The target is a radical SAM protein from Eubacteriales, or possibly one domain of it, and the starting design is a 64-residue minibinder. Every structure and binding outcome here is a computational prediction, not a measurement.

Target: MPRALFEKLGNARFISHLDLMRLFQRAFKRAGLPLTHTQGFNPRPSVSIALPLSLGAESRCELLDFDLEQPVSLDDIRDRLNDALIDGIRVREVYDGGAKIKNLALLQSRLILEYDAGVPEGGEEAIRELFTREALILEKKNRNGVTQQNIIPMIRDLKMSRISEGELELSVLHCCQNPSLNPMQLGAAIGKYLPERTPDYIRVCREEIYTEEKTVFR

Starting design: MTLLERLEEELSFYQNMAKAYKKEYEQDGDKSGEAVKEYNESMASRKAVIEEDKAKIAEVKAAQ

Predicted starting complex, target first:
């Protein structure tokens, strides 16, 4: 089953997961790449994204699984899709023999914390200390009410740097499947435990996907 | 960019997307009950996101 590695950048970050799926289905049709359909009562085009991206987040490493009615060379698929897609969505590579989706384990995410009035005094140091604690407890909603979840075990590595007067960068390696951490929860932790250091805005970009063994997942 | 500038860029994008979606629907010949239902549900969702961003912008401006 072929897989496309694609990026979703710039204003394309505002395209919802459902609209992204519609955009791809239309792109396959316009490119002359007819999709097979799933079996069952309600057949659907054989196209799926394993890790839906949060609205507003960017990614360099989205994965689209699809199946075509007829064989087409992998480079031709990439080129035809790119001719039919919109600005900000670009297929980097199309390949066969991709790893099983159940083996997705970790994401490398880049967060930019933006401060309109500049990073608060001592803010970089306070945020660095925050994520060195043994526990950061955040609320998790479930069917029996609200429970508490420690996000620290889901953070496998975190690096921080100041990149301008008003911007801090967090580079975080974190769980993305069983368990899963949404990188925006790092912002929630700052808001809960360091309210005076809360950023005005957070930009998120998925940079890479890994197996549990920290090999690049494709 | 400031928070206000970020929110205004986002709002503009969602408004343009909703306009484009409506235009495509109006040009499409398929007005079956299922197509109309899908359009109405999607447009309601898009409008809700737009109103949320407008409310956030108003809140930020009031705090300045």
């Amino acid at each position: 089953m072929p897989r496309a590695l694609f990026e979703k950048l710039g204003n394309a970050r505002f395209i919802s997961h459902l609209d992204l799926m519609r955009l791809f289905q239309r792109a396959f049709k316009r490119a002359g790449l007819p999709l097979t359909h799933t079996q069952g009562f309600n057949p659907r085009p054989s196209v799926s994204i394993a890790l839906p991206l949060s609205l507003g987040a960017e990614s360099r490493c989205e994965l689209l699984d699809f199946d075509l009615e007829q064989p087409v060379s992998l480079d031709d698929i990439r080129d035809r899709l790119n001719d039919a897609l919109i600005d900000g969505i670009r297929v980097r590579e199309v390949y066969d023999g991709g790893a099983k989706i159940k083996n997705l384990a970790l994401l490398q995410s880049r967060l930019i914390l933006e401060y309109d009035a500049g990073v608060p005094e001592g803010g970089e140091e306070a945020i660095r200390e925050l994520f060195t604690r043994e526990a950061l407890i955040l609320e998790k909603k479930n069917r029996n009410g609200v429970t508490q979840q420690n996000i620290i075990p889901m953070i496998r590595d975190l690096k921080m740097s100041r990149i301008s007067e008003g911007e801090l960068e967090l580079s975080v390696l974190h769980c993305c499947q069983n368990p899963s951490l949404n990188p925006m929860q790092l912002g929630a932790a700052i808001g809960k435990y360091l309210p005076e250091r809360t950023p005005d805005y957070i930009r998120v970009c998925r940079e890479e996907i890994y197996t549990e063994e920290k090999t690049v997942f494709r | 960019m400031t928070l206000l500038e970020r929110l205004e860029e986002e709002l503009s994008f969602y408004q343009n997307m909703a306009k484009a979606y409506k235009k495509e629907y109006e040009q499409d010949g398929d007005k079956s009950g299922e197509a109309v239902k899908e359009y109405n549900e999607s447009m309601a969702s898009r409008k809700a996101v737009i109103e949320e961003d407008k409310a956030k912008i108003a809140e930020v401006k009031a705090a300045q």

The binder's first helix makes most of the contacts. At its beginning, T2 and L3 meet the target's D116, while R6 pairs with the target's E114. Further along, E9 pairs with the target's R13, and F13 and Y14 gather around the target's F14. From the second helix, E38 and R46 form salt bridges to the target's R22 and D19, respectively.

## Design 1: R6->Q

With R6->Q, the binder is predicted to bind much less tightly. Arginine sits near the target's positive R13 and R203, but it also pairs with E114 and rests against Y201. Neutral glutamine cannot form that salt bridge, which may contribute, though the variant has no reliable pose to inspect. The starting design remains the current lead.

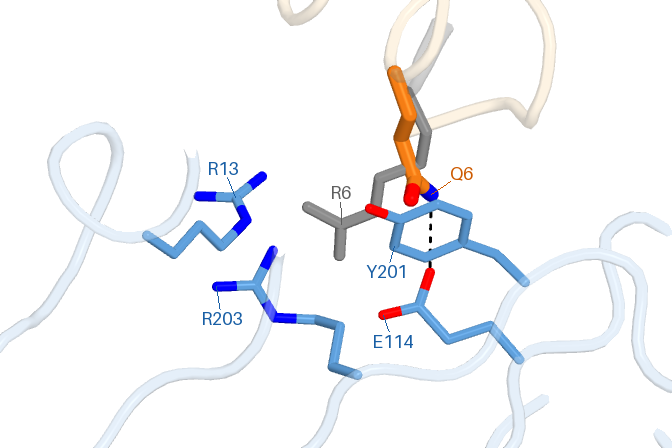
R6->Q near target R13, E114, Y201 and R203, with the old side chain gray, the new one orange and target residues blue. These views use one predicted model apiece and draw its polar contacts as dashes; some don't hold up in repeat predictions, and the text doesn't count them.

## Design 2: E38->D and V49->F

Together, E38->D and V49->F raise predicted affinity. Both lie on the second helix. The shorter aspartate gives up the salt bridge and only grazes the target's R22, while phenylalanine reaches the target's L55, where valine had no consistent partner. The binder's Y14 also gains a hydrogen bond to the target's F14 backbone. The new hydrophobic contact is a plausible cause, but neither mutation is tested alone. Both carry forward.

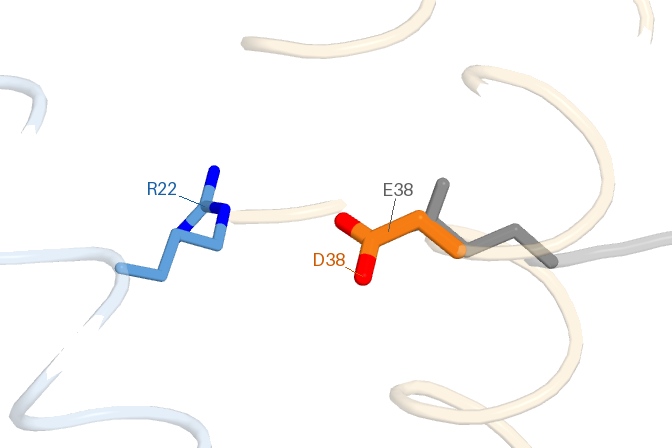
E38->D beside target R22.

## Design 3: R6->Y, Y21->S and E24->W

The combination of R6->Y, Y21->S and E24->W is a large predicted loss for binding. It removes the charges that pair R6 with the target's E114 and E24 with the target's R26, and shrinks Y21, which has no stable contact in the current lead. The pose is too uncertain to show which mutation matters.

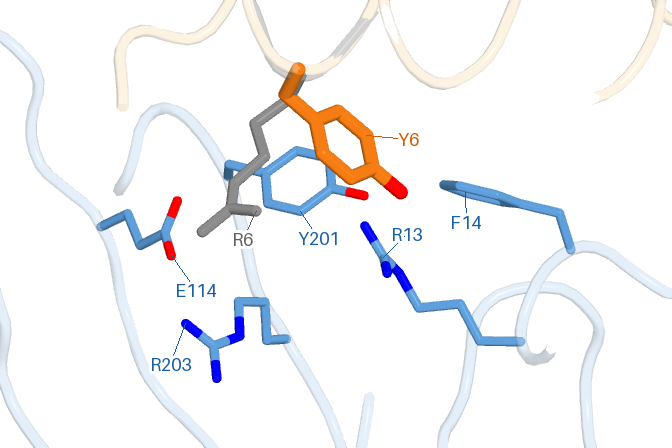
R6->Y, laid onto the earlier design's pose, with target R13, F14, E114, Y201 and R203.

## Design 4: L3->I, Y21->L and E24->Y

The L3->I, Y21->L and E24->Y variant loses affinity in the model. Isoleucine keeps the backbone hydrogen bond to the target's D116 and adds contact with D200 and Y201. The new leucine only brushes the target's R26, and Y24 lies against that arginine without the old salt bridge. Losing the charge pair may outweigh the added packing.

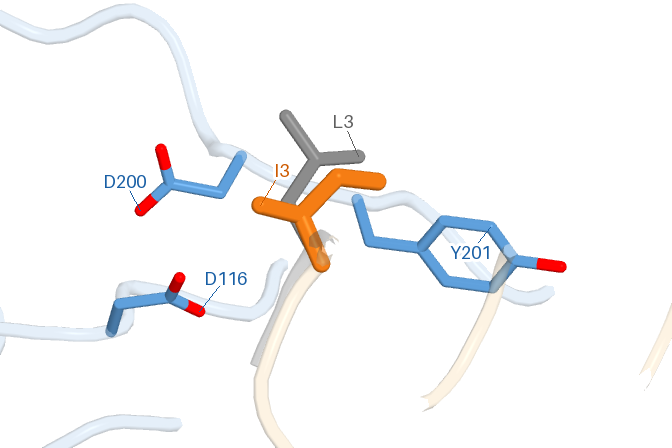
L3->I with target D116, D200 and Y201.

## Design 5: M17->Y

Next is M17->Y, and computed affinity improves. Midway along the first helix, methionine rests against the target's charged D19. Tyrosine instead meets the target's I15 and I86, likely better company for an aromatic ring. The binder's Y21 now hydrogen-bonds to the target's R26, and E24 adds a salt bridge to the target's R30, although Y14 loses its bond to the target backbone. This design becomes the current lead.

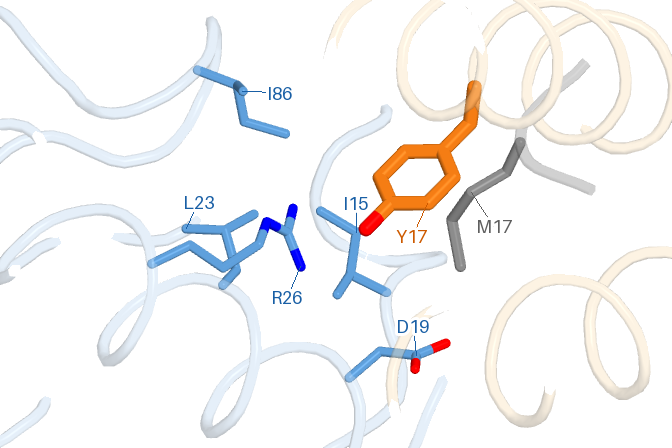
M17->Y among target I15, D19, L23, R26 and I86.

## Design 6: L3->F, E24->L and F49->Y

Under L3->F, E24->L and F49->Y, predicted binding is badly impaired. Leucine cannot replace glutamate's salt bridges to the target's R26 and R30. The other mutations add bulk near the target's D116 and a hydroxyl to the ring that meets its L55. No dependable pose emerges, so the cause stays open.

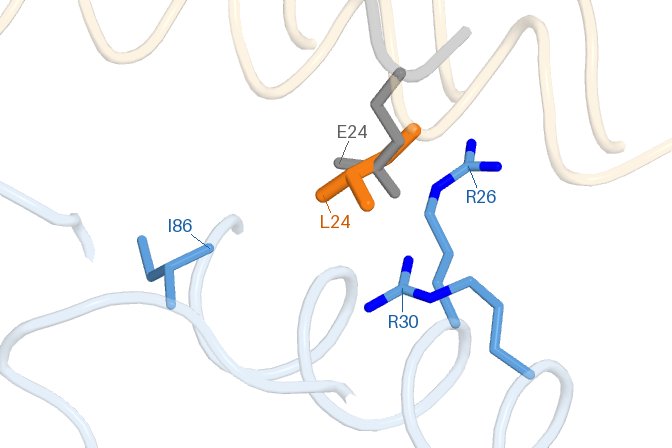
E24->L with target R26, R30 and I86.

## Design 7: L3->K

With L3->K, the modelled binder holds the target less tightly. Lysine might seem suited to the target's acidic D116, but position 3 loses its backbone hydrogen bond there, and the binder's T2 loses contact too. The binder's R6 pairs with D116 instead. In this setting, lysine seems to unseat the beginning of the helix.

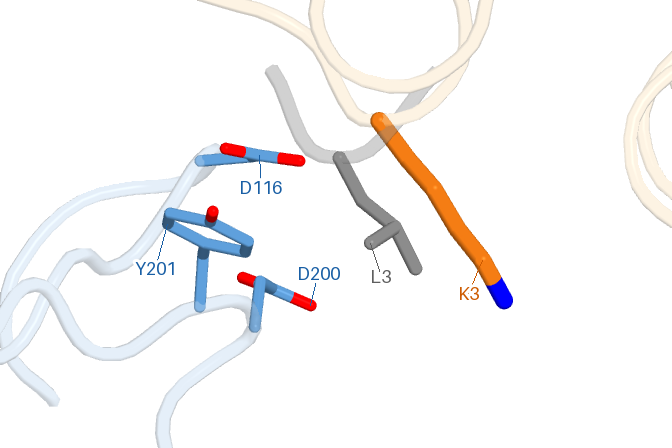
L3->K near target D116, D200 and Y201.

## Design 8: E9->Y and E24->Q

Against the current lead, E9->Y and E24->Q sharply lower predicted affinity. Tyrosine hydrogen-bonds to the target's N11 and touches F14, but gives up the salt bridge to R13. Glutamine scarcely reaches the target's R26, losing the bridges to it and R30. Neutral side chains appear to be poor substitutes opposite these arginines, though the two effects cannot be separated.

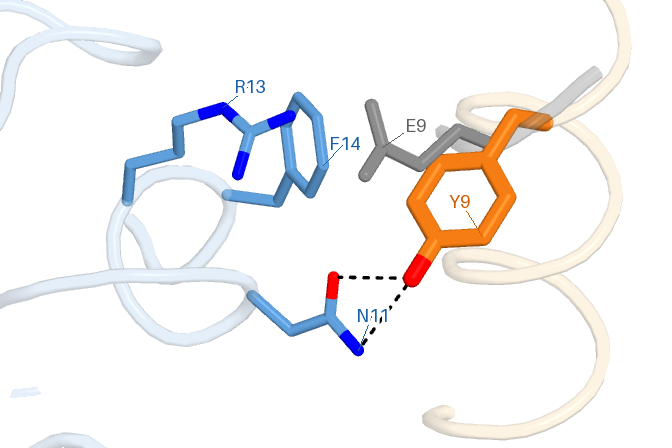
E9->Y with target N11, R13 and F14.

## Design 9: S42->V and S45->R

Combining S42->V and S45->R is a predicted loss for binding. On the second helix, S42 hydrogen-bonds to the target's D19. Valine has no hydroxyl and leans against the target's R22 instead. Position 45 goes from no regular contact to merely skimming the target's S16, which seems to offer little in return.

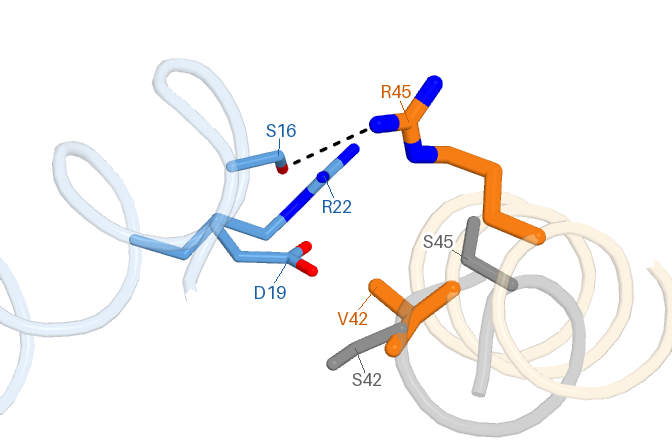
S42->V and S45->R with target S16, D19 and R22.

## Design 10: S42->V

The variant with S42->V alone loses predicted affinity. Valine again trades the hydrogen bond to the target's D19 for contact with R22. As in the previous design, the binder's Y21 loses its hydrogen bond to the target's R26, and D30 its salt bridge to the target's K29. Serine may therefore help position the wider interface.

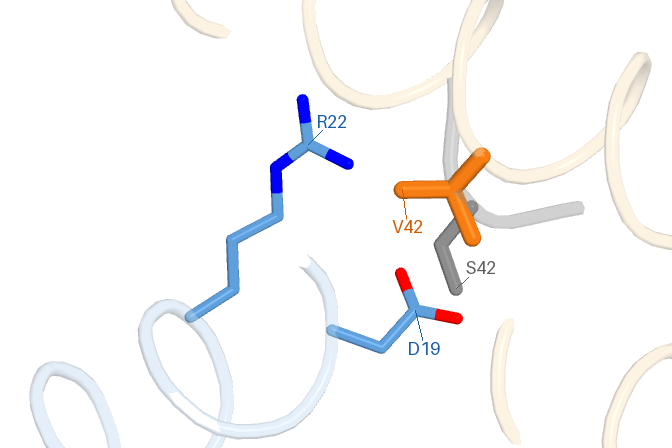
S42->V beside target D19 and R22.

## Design 11: L3->K, R6->H and R46->N

Next come L3->K, R6->H and R46->N, and computed affinity improves. This time K3 keeps the backbone hydrogen bond to the target's D116 and touches D200. Histidine hydrogen-bonds to the target's E114 and stays against Y201, without arginine's like-charge encounter with R13 and R203. N46 gives up the salt bridge to the target's D19, while Y14 regains its bond to the target's F14 backbone.

Relief of repulsion may help, but R6->Q suggests that removing the charge is not enough. Since L3->K alone fares worse, its effect may depend on its companions. All three mutations enter the current lead.

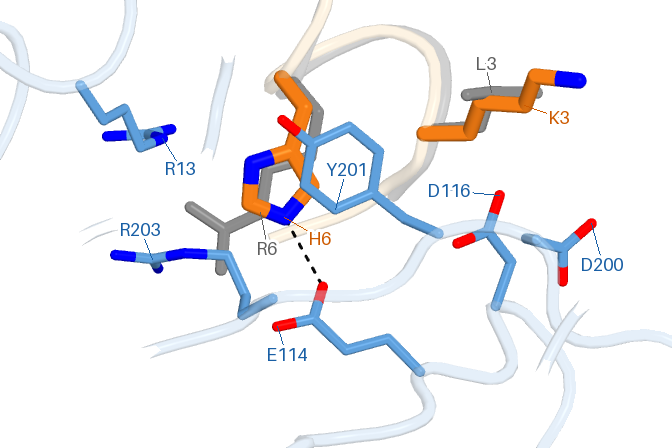
R6->H and L3->K with target R13, E114, D116, D200, Y201 and R203.

## Design 12: S42->N

Predicted binding under S42->N is severely impaired. Asparagine hydrogen-bonds to the target's D19 just as serine does, though the binder's Y17 loses touch with the target's I15. These contacts do not explain so large a drop. Together with valine's result, it suggests that small size matters here.

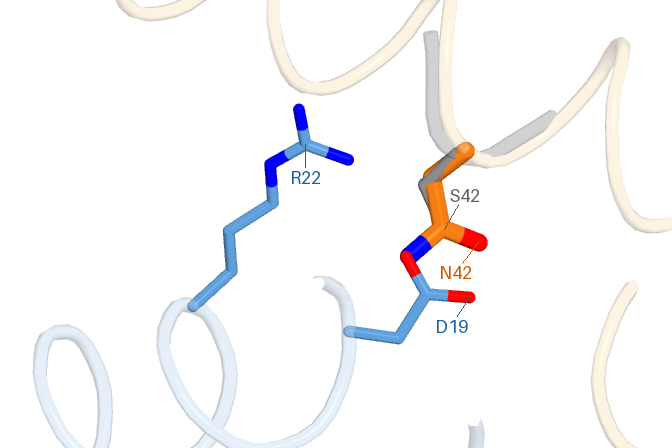
S42->N beside target D19 and R22.

## Design 13: M1->K, Y21->H and S42->V

With M1->K, Y21->H and S42->V, the binder is expected to bind less tightly. Position 1 stays at the fringe of the interface. Histidine loses tyrosine's hydrogen bond and close packing with the target's R26, and valine touches the target's D19 without bonding to it. Since valine is already unfavorable alone, histidine's share is unclear.

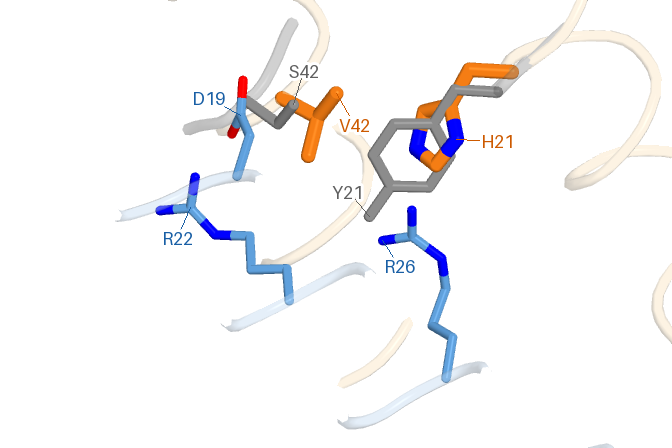
S42->V and Y21->H with target D19, R22 and R26.

## Design 14: K3->Y and Y21->L

Relative to the current lead, K3->Y and Y21->L lower modelled affinity. Y3 keeps lysine's contacts and adds the target's Y201. Leucine, however, hardly reaches the target's R26 and cannot hydrogen-bond to it through its side chain. That is the likelier cost, though it is not isolated.

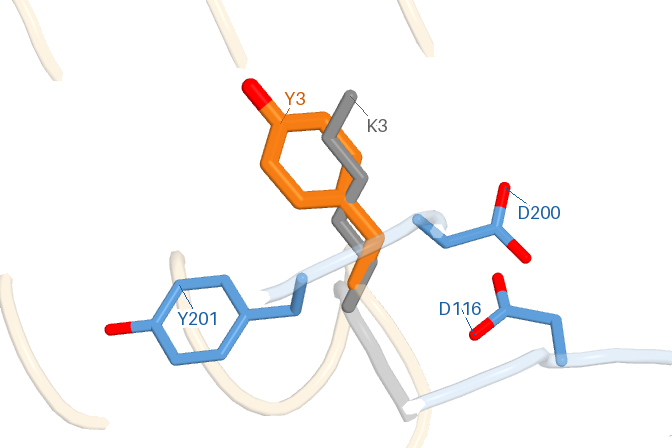
K3->Y with target D116, D200 and Y201.

## Design 15: D38->E and S42->V

The pair D38->E and S42->V is a predicted loss for binding. In the current lead, D38 forms a salt bridge with the target's R22, whereas the longer glutamate only rests against it. Valine again drops the hydrogen bond to the target's D19, and the binder's Y17, Y21 and D30 lose contacts. Valine alone could account for the decline.

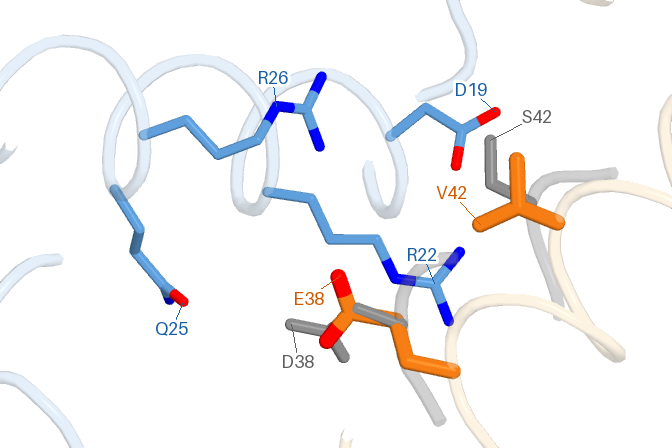
D38->E and S42->V with target D19, R22, Q25 and R26.

## The final design

Design 11 is the best overall, carrying L3->K, R6->H, M17->Y, E38->D, R46->N and V49->F. Its interface is confidently modelled, and it is predicted to bind far better than the starting design.

Final design: MTKLEHLEEELSFYQNYAKAYKKEYEQDGDKSGEAVKDYNESMASNKAFIEEDKAKIAEVKAAQ

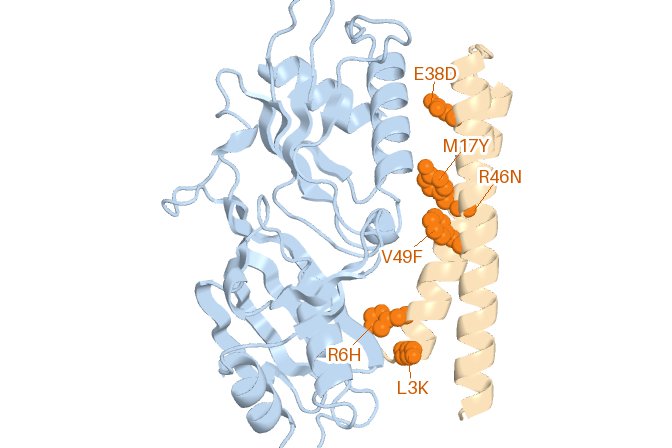
The final complex, with the target pale blue, the binder pale orange and side chains that differ from the start as orange spheres.

## What this target wants

The predictions favor aromatic side chains along the target's hydrophobic patch: the binder's F13, Y14 and Y17 around the target's F14 and I15, and F49 against its L55. Y17 has the clearest support, as a gain made alone.

Around that patch, they favor acidic residues facing the target's positive charges: E9 opposite R13, E24 opposite R26 and R30, D30 opposite K29, E34 opposite R44, and D38 and E41 opposite R22. The binder's Y21 adds both a ring and a hydrogen bond at the target's R26.

Small, polar serine is preferred at binder position 42, facing the target's D19. At the binder's N-terminus, the favored arrangement keeps position 3's backbone bonded to the target's D116 and H6 against its E114 and Y201, with K3 and H6 supported only alongside N46.

The models argue against valine or asparagine at binder position 42, glutamine at 6, and lysine at 3 on its own. Every design that neutralizes E24 or replaces Y21 also fares worse, though always with other mutations present.